# Side-chain changes in a nanobody against a Limnobaculum DUF3718 protein

The starting design was a 117-residue nanobody (VHH), modelled against strands of a DUF3718 domain-containing protein from Limnobaculum. It used its framework as well as all three CDRs.

Target, possibly one domain of the protein: MRAMKIFLMLGALSCSAGAMATSVEQSCLDYGKKMMKNNPDMVALLKQAKIDSSSVIIERFEGKVGKQPVSTEVTAKINSAQEKLGAIFCLVNNDSPLYFHYFSVEE

Starting nanobody: QVQLQESGGGLVQAGGSLRLSCAASGSISSNGLVGWYRQAPGKQRELVAVIVRSATIYADSVKGRFTISRDNAKNTVYLQMDSLRPEDTAVYYCNALYRGSDVDFYWGQGTQVTVSS

Structure prediction before any mutation:
């Protein structure tokens, strides 16, 4: 019976589990990895990428991708541990990215 | 340091046309991103049109009336605005991705567009 109280104290970790919802900019990057699945070099690059949180721009956009509505535009810079990698742009419907584009540093 | 300058705003009657320009002091890559945004009084800023490489994307409220285009030789992006309506009244801003050894986003200072009924 005392072990149950100890588990309840440790259960505060499960209740306070800081599993944060993925940010919209991270969702864009993850969507980009999925969209580039047929380009292994690009997927490897995007997997190394970290979003520069201070560079994130989130703006209203009421438009369409094909026939699907979008409500939000997202841009952000991305870096690896060693170098700048460029930037990402995406169009989002609520929390669902529908369009992704990557911009390299050297193009 | 890249600087952006919007021009071409002004007062125009409904149904009229204006052409906005976004000129960069440094080179904007032909593959770069340029967006036109607007903010009306008391409203949130919104993306109106974007050119990404050769692809163009428009907000529904302006589709068929506005045209974004790029002249890489002049480092300039244009927004041709036709069939203007009073609800198009806003400050218009350009935002450009400068591509070189250092990738940055730059905002212009804005240009006022006023459409009278």
């Amino acid at each position: 019976m005392r072990a149950m109280k100890i588990f309840l104290m440790l259960g505060a970790l499960s209740c306070s589990a800081g599993a944060m919802a993925t940010s919209v900019e991270q969702s864009c990057l993850d969507y980009g990895k999925k969209m580039m699945k047929n380009n292994p070099d690009m997927v490897a690059l995007l997997k190394q990428a970290k979003i520069d949180s201070s560079s994130v721009i989130i703006e209203r956009f009421e438009g369409k991708v094909g026939k699907q509505p979008v409500s939000t535009e997202v841009t952000a810079k991305i870096n690896s541990a060693q170098e700048k990698l460029g930037a990402i742009f995406c169009l989002v419907n609520n929390d669902s990215p529908l369009y992704f584009h990557y911009f390299s540093v050297e193009e | 340091q890249v600087q952006l300058q919007e021009s071409g705003g002004g007062l125009v009657q409904a149904g009229g046309s204006l052409r906005l320009s976004c000129a960069a002091s440094g080179s904007i890559s032909s593959n770069g991103l340029v967006g036109w945004y607007r903010q009306a009084p008391g409203k949130q800023r919104e993306l109106v049109a974007v050119i990404v490489r050769s692809a163009t994307i428009y907000a529904d409220s302006v589709k068929g009336r506005f045209t974004i285009s790029r002249d890489n030789a002049k480092n300039t992006v244009y927004l041709q605005m036709d069939s203007l309506r009073p609800e198009d009244t806003a400050v218009y801003y350009c935002n450009a991705l400068y591509r070189g050894s250092d990738v940055d986003f730059y905002w212009g200072q804005g240009t006022q567009v006023t459409v009278s009924s």

Numbering is sequential along each chain, with no antibody scheme. Binder L47 and D60 made backbone hydrogen bonds to target R60 and E62, while CDR1 and CDR2 covered target F61, F89, H101 and F103. CDR3 reached target T75, K77, K84 and A87.

All structures and binding effects here were predicted by computer, not measured at the bench. Each mutant was compared with its parent, the best design up to that point.

## F105→S

F105→S gave a large predicted loss. This CDR3 phenylalanine had rested against target T75 and A87, and the mutant could not be placed reliably. Serine probably left that small patch without its hydrophobic cover.

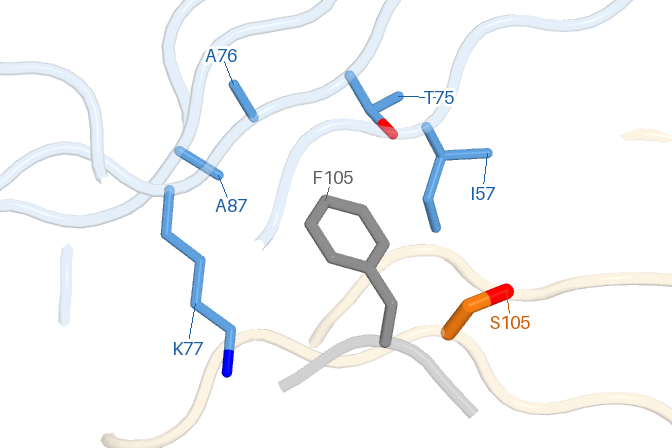
F105→S near target T75, K77 and A87, with the old side chain gray, the new one orange and target residues blue. Here and below, any dashes link polar atoms that lie close in one sampled model; a bond that most other predictions lack is treated as absent in the text.

## F105→Y

Tyrosine at the same position also produced a predicted loss, though a smaller one. No dependable binding mode emerged. Keeping the ring over target T75 and A87 was apparently not enough, perhaps because the added hydroxyl was hard to accommodate.

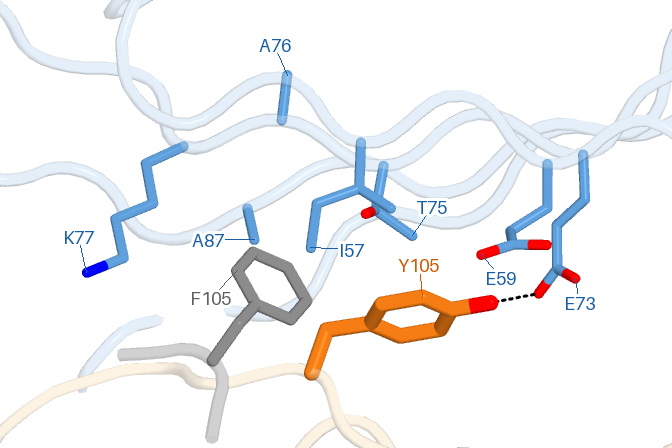
F105→Y with target E73, T75 and A87.

## L33→V

Shortening L33 to valine in CDR1 led to a predicted loss. Leucine had touched both target F89 and F103, whereas the mutant's placement was uncertain. Valine is just as nonpolar, so reach or shape was the likely problem.

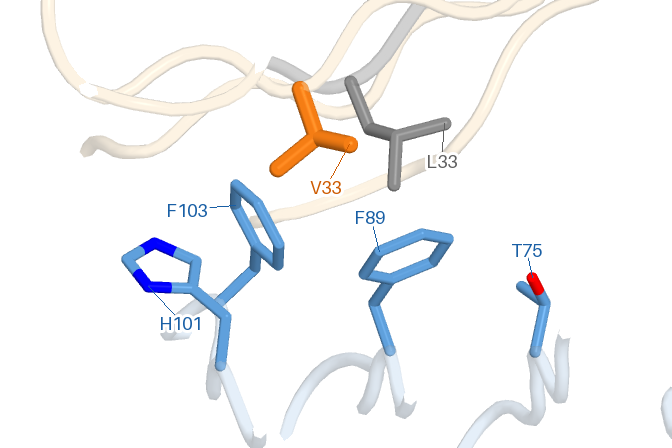
L33→V beside target F89 and F103.

## V52→S/R99→K

This pair came out as a predicted loss. In CDR2, V52 had contacted target F89, H101 and F103, and in CDR3, R99 had hydrogen-bonded to target S104, including its backbone. Serine offers less nonpolar surface and lysine fewer hydrogen-bonding options, but with both changed and no trustworthy pose, neither could be singled out.

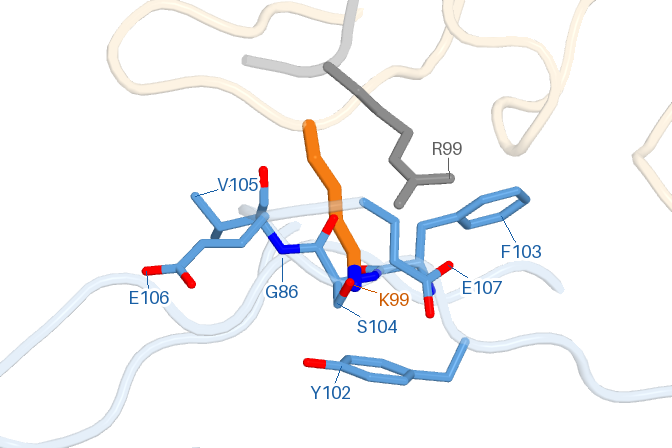
R99→K, overlaid on the parent's pose, near target F103, S104 and E106.

## A59→F

A large predicted loss followed A59→F. The CDR2 alanine had sat against target F61, next to the backbone hydrogen bond made by binder D60. The mutant had no well-defined pose, and a plausible reading is that the ring crowded this close approach.

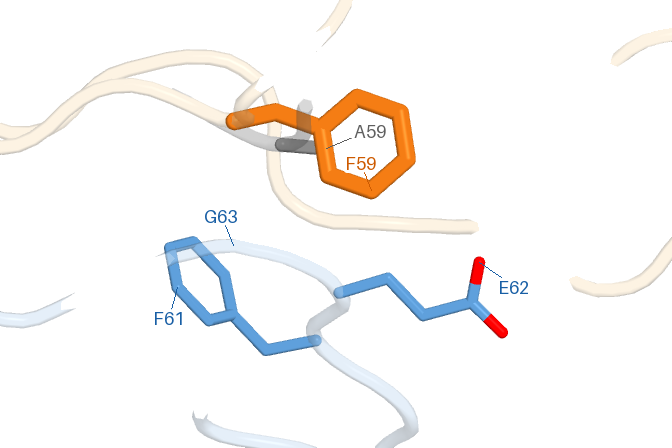
A59→F next to target F61, E62 and G63.

## Y58→F/A59→F

Combining Y58→F with A59→F likewise meant a large predicted loss. Binder Y58 had only grazed target F61 and G63, and removing its hydroxyl did not restore a reliable pose. A59→F had been costly alone, so it could account for the result.

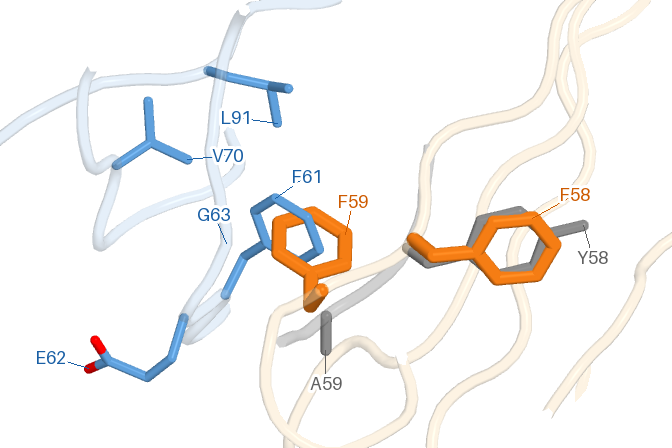
Y58→F/A59→F, overlaid on the parent's pose, with target F61, E62 and G63.

## S29→I/A59→V

The predicted loss for S29→I/A59→V was large. S29 in CDR1 had no consistent target contact, which made valine against target F61 the likelier cause. Even a small branched side chain may have been too much there, although the changes were not separated and the pose was unresolved.

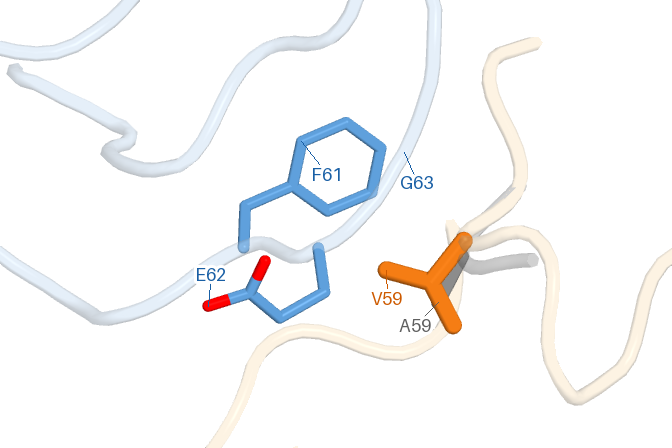
A59→V, overlaid on the parent's pose, beside target F61, E62 and G63.

## V52→N

Asparagine in place of V52 brought a predicted loss. Valine's contacts with target F89, H101 and F103 gave way to an uncertain docking arrangement. Burying an amide among these rings would cost hydrogen bonds to water, a penalty that serine may also have paid.

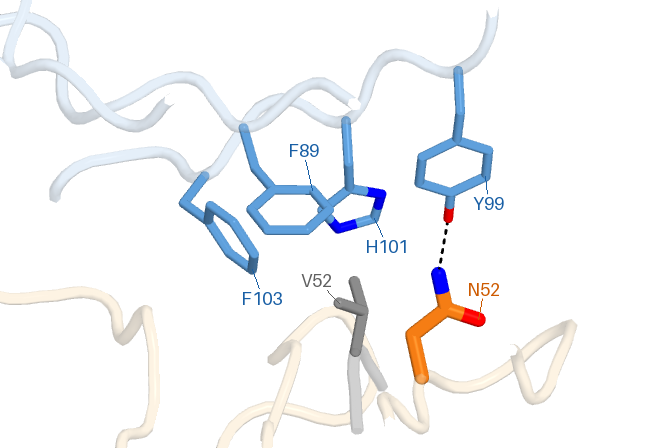
V52→N among target F89, Y99, H101 and F103.

## D102→L

D102→L yielded a predicted gain and became the parent. The CDR3 aspartate had formed a salt bridge with target K84, yet leucine made no lasting contact. Elsewhere, binder W107 picked up target E59, while V52 lost target F89 and R99 lost its hydrogen bonds to target S104. These contacts did not explain the gain, but the salt bridge was evidently dispensable.

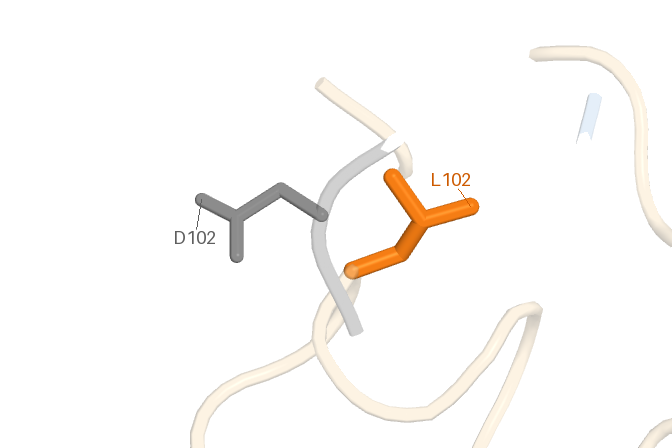
D102→L, with the old binder overlaid on the new pose and no target residue close enough to draw.

## R53→D/S101→R

Together these changes gave a large predicted gain, and both were carried forward. In CDR2, R53 had by then only brushed target H101; aspartate settled against it, and binder V52 regained target F89. In CDR3, S101 had skimmed target K77, K84 and V105, whereas arginine had no persistent partner. A short acidic side chain may have suited the histidine better, but neither change was tested alone.

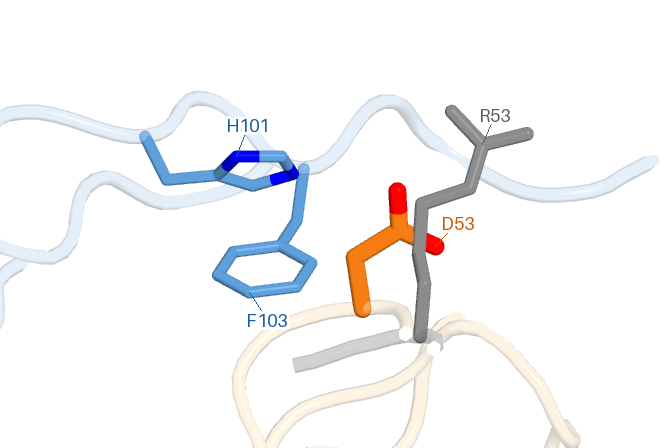
R53→D beside target H101 and F103.

## G100→R

Arginine at CDR3 position 100 caused a large predicted loss. Glycine had lain at the fringe of target V105 and E106. Arginine reached target E107, a seemingly good charge match, but binder D53 lost its contact with target H101. The long side chain may have shifted the fit at the expense of CDR2.

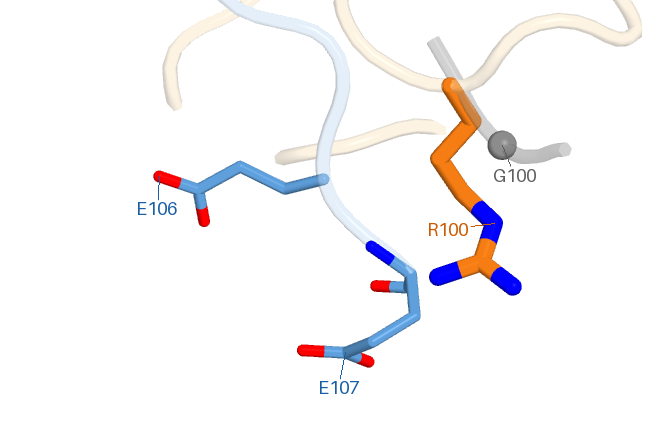
G100→R near target E106 and E107.

## N31→M/L33→I

These CDR1 changes amounted to a large predicted loss. N31 had lightly touched target F103 and methionine found no stable contact, while isoleucine kept leucine's partners, target F89 and F103. Binder D53 gained a hydrogen bond to target H101, and R45 lost packing against target E59. The contacts gave no clear cause, though isoleucine shares valine's beta branch, a shape position 33 may tolerate poorly.

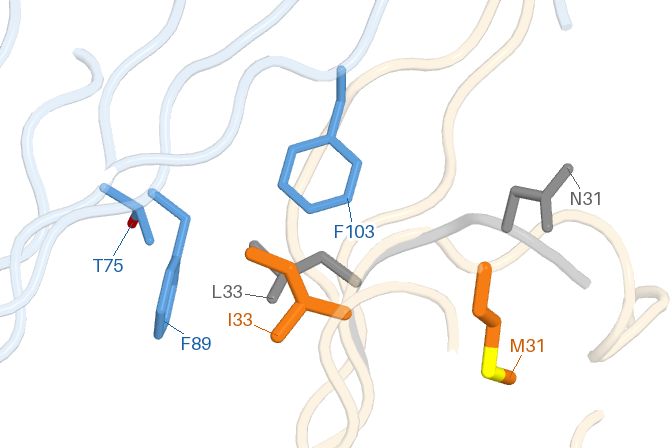
N31→M/L33→I with target T75, F89 and F103.

## A59→Q

With A59→Q, the result was a large predicted loss. Glutamine still touched target F61, as alanine had, so no vanished contact explained it. Aromatic, branched and polar replacements had now all appeared in poorer mutants, pointing to size as the common problem.

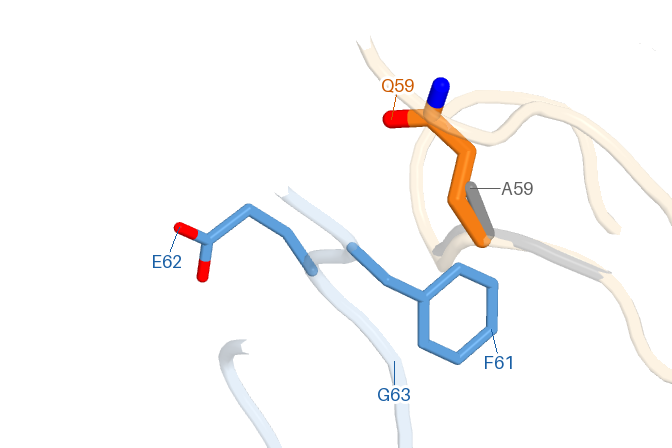
A59→Q against target F61, E62 and G63.

## I57→F

A predicted gain made I57→F the next parent. The CDR2 phenylalanine kept isoleucine's partners, target F61, L91 and Y99, and framework Q44 gained a contact with target R60. The ring probably filled this largely aromatic patch more completely.

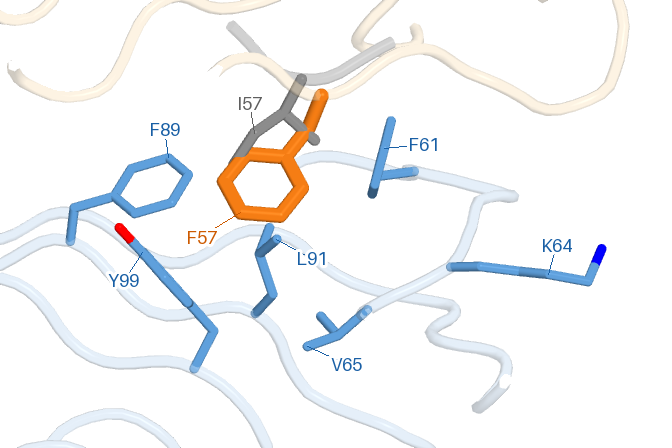
I57→F among target F61, L91 and Y99.

## F57→W

Enlarging F57 to tryptophan resulted in a large predicted loss. Phenylalanine had fitted against target F61, L91 and Y99, but the mutant lacked a credible pose. The site seemed to have room for one ring but not a fused pair.

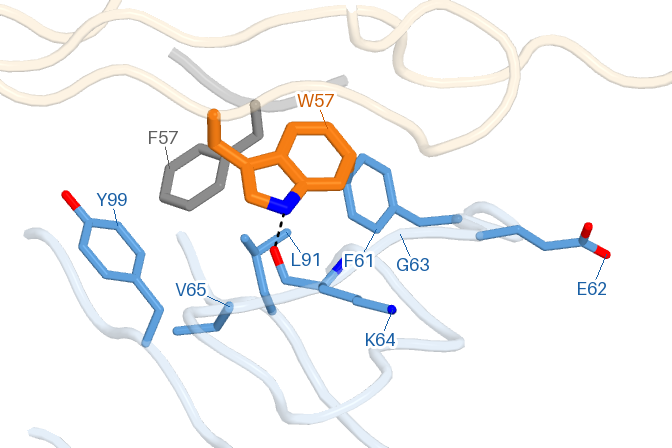
F57→W with target F61, V65, L91 and Y99.

## G100→N

G100→N left predicted binding essentially unchanged, so the parent was kept. Asparagine, like glycine, made only glancing contact with target V105 and E106. Glycine was therefore not essential, and arginine's problem was more likely its length or charge.

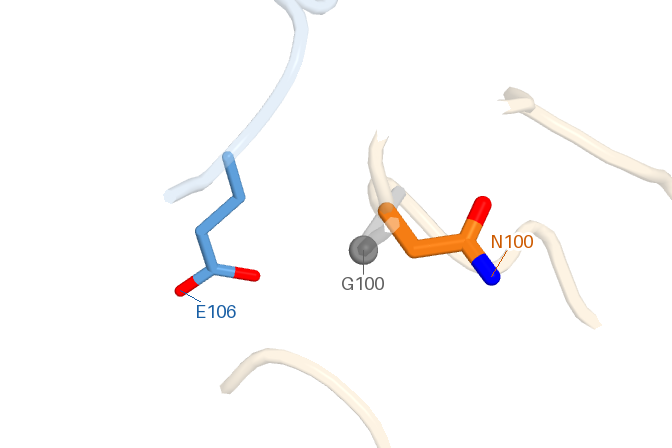
G100→N near target E106.

## The final design and what the target wants

The best design carried R53→D/I57→F/S101→R/D102→L. It showed a large predicted gain over the start, with a confidently modelled interface.

Final nanobody: QVQLQESGGGLVQAGGSLRLSCAASGSISSNGLVGWYRQAPGKQRELVAVIVDSATFYADSVKGRFTISRDNAKNTVYLQMDSLRPEDTAVYYCNALYRGRLVDFYWGQGTQVTVSS

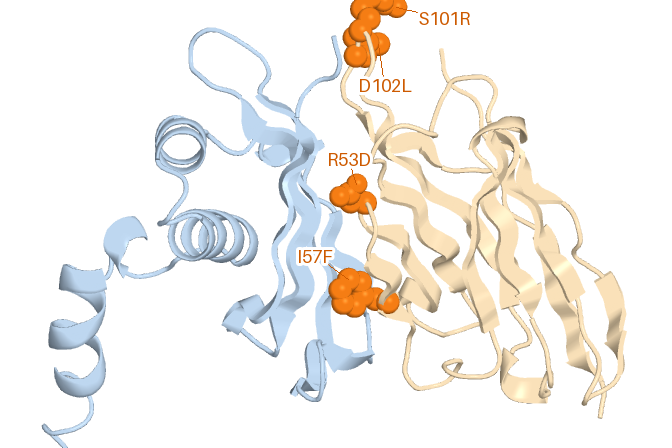
The final complex, with the target pale blue, the binder pale orange and side chains that differ from the start as orange spheres.

The predictions favored closely fitted nonpolar side chains across the target's strands: leucine at binder 33 against target F89 and F103, valine at 52 in the same aromatic cluster, and phenylalanine at 57 against target F61, L91 and Y99. Position 59 did best as alanine beside target F61, and 105 as phenylalanine over target T75 and A87.

Around this core, the models favored D53 beside target H101, though only tested together with R101, and leucine over aspartate at 102. The final model also had backbone hydrogen bonds from binder L47 and D60, plus salt bridges from binder R45, D60, R99 and D104 to target E59, K64, E106 and K77, respectively. None of those was tested in isolation.

The predictions argued against anything larger than alanine at 59, polar replacements at 52 or 105, valine and possibly isoleucine at 33, tryptophan at 57 and arginine at 100. On this surface, side-chain size and shape appeared to matter more than adding contacts.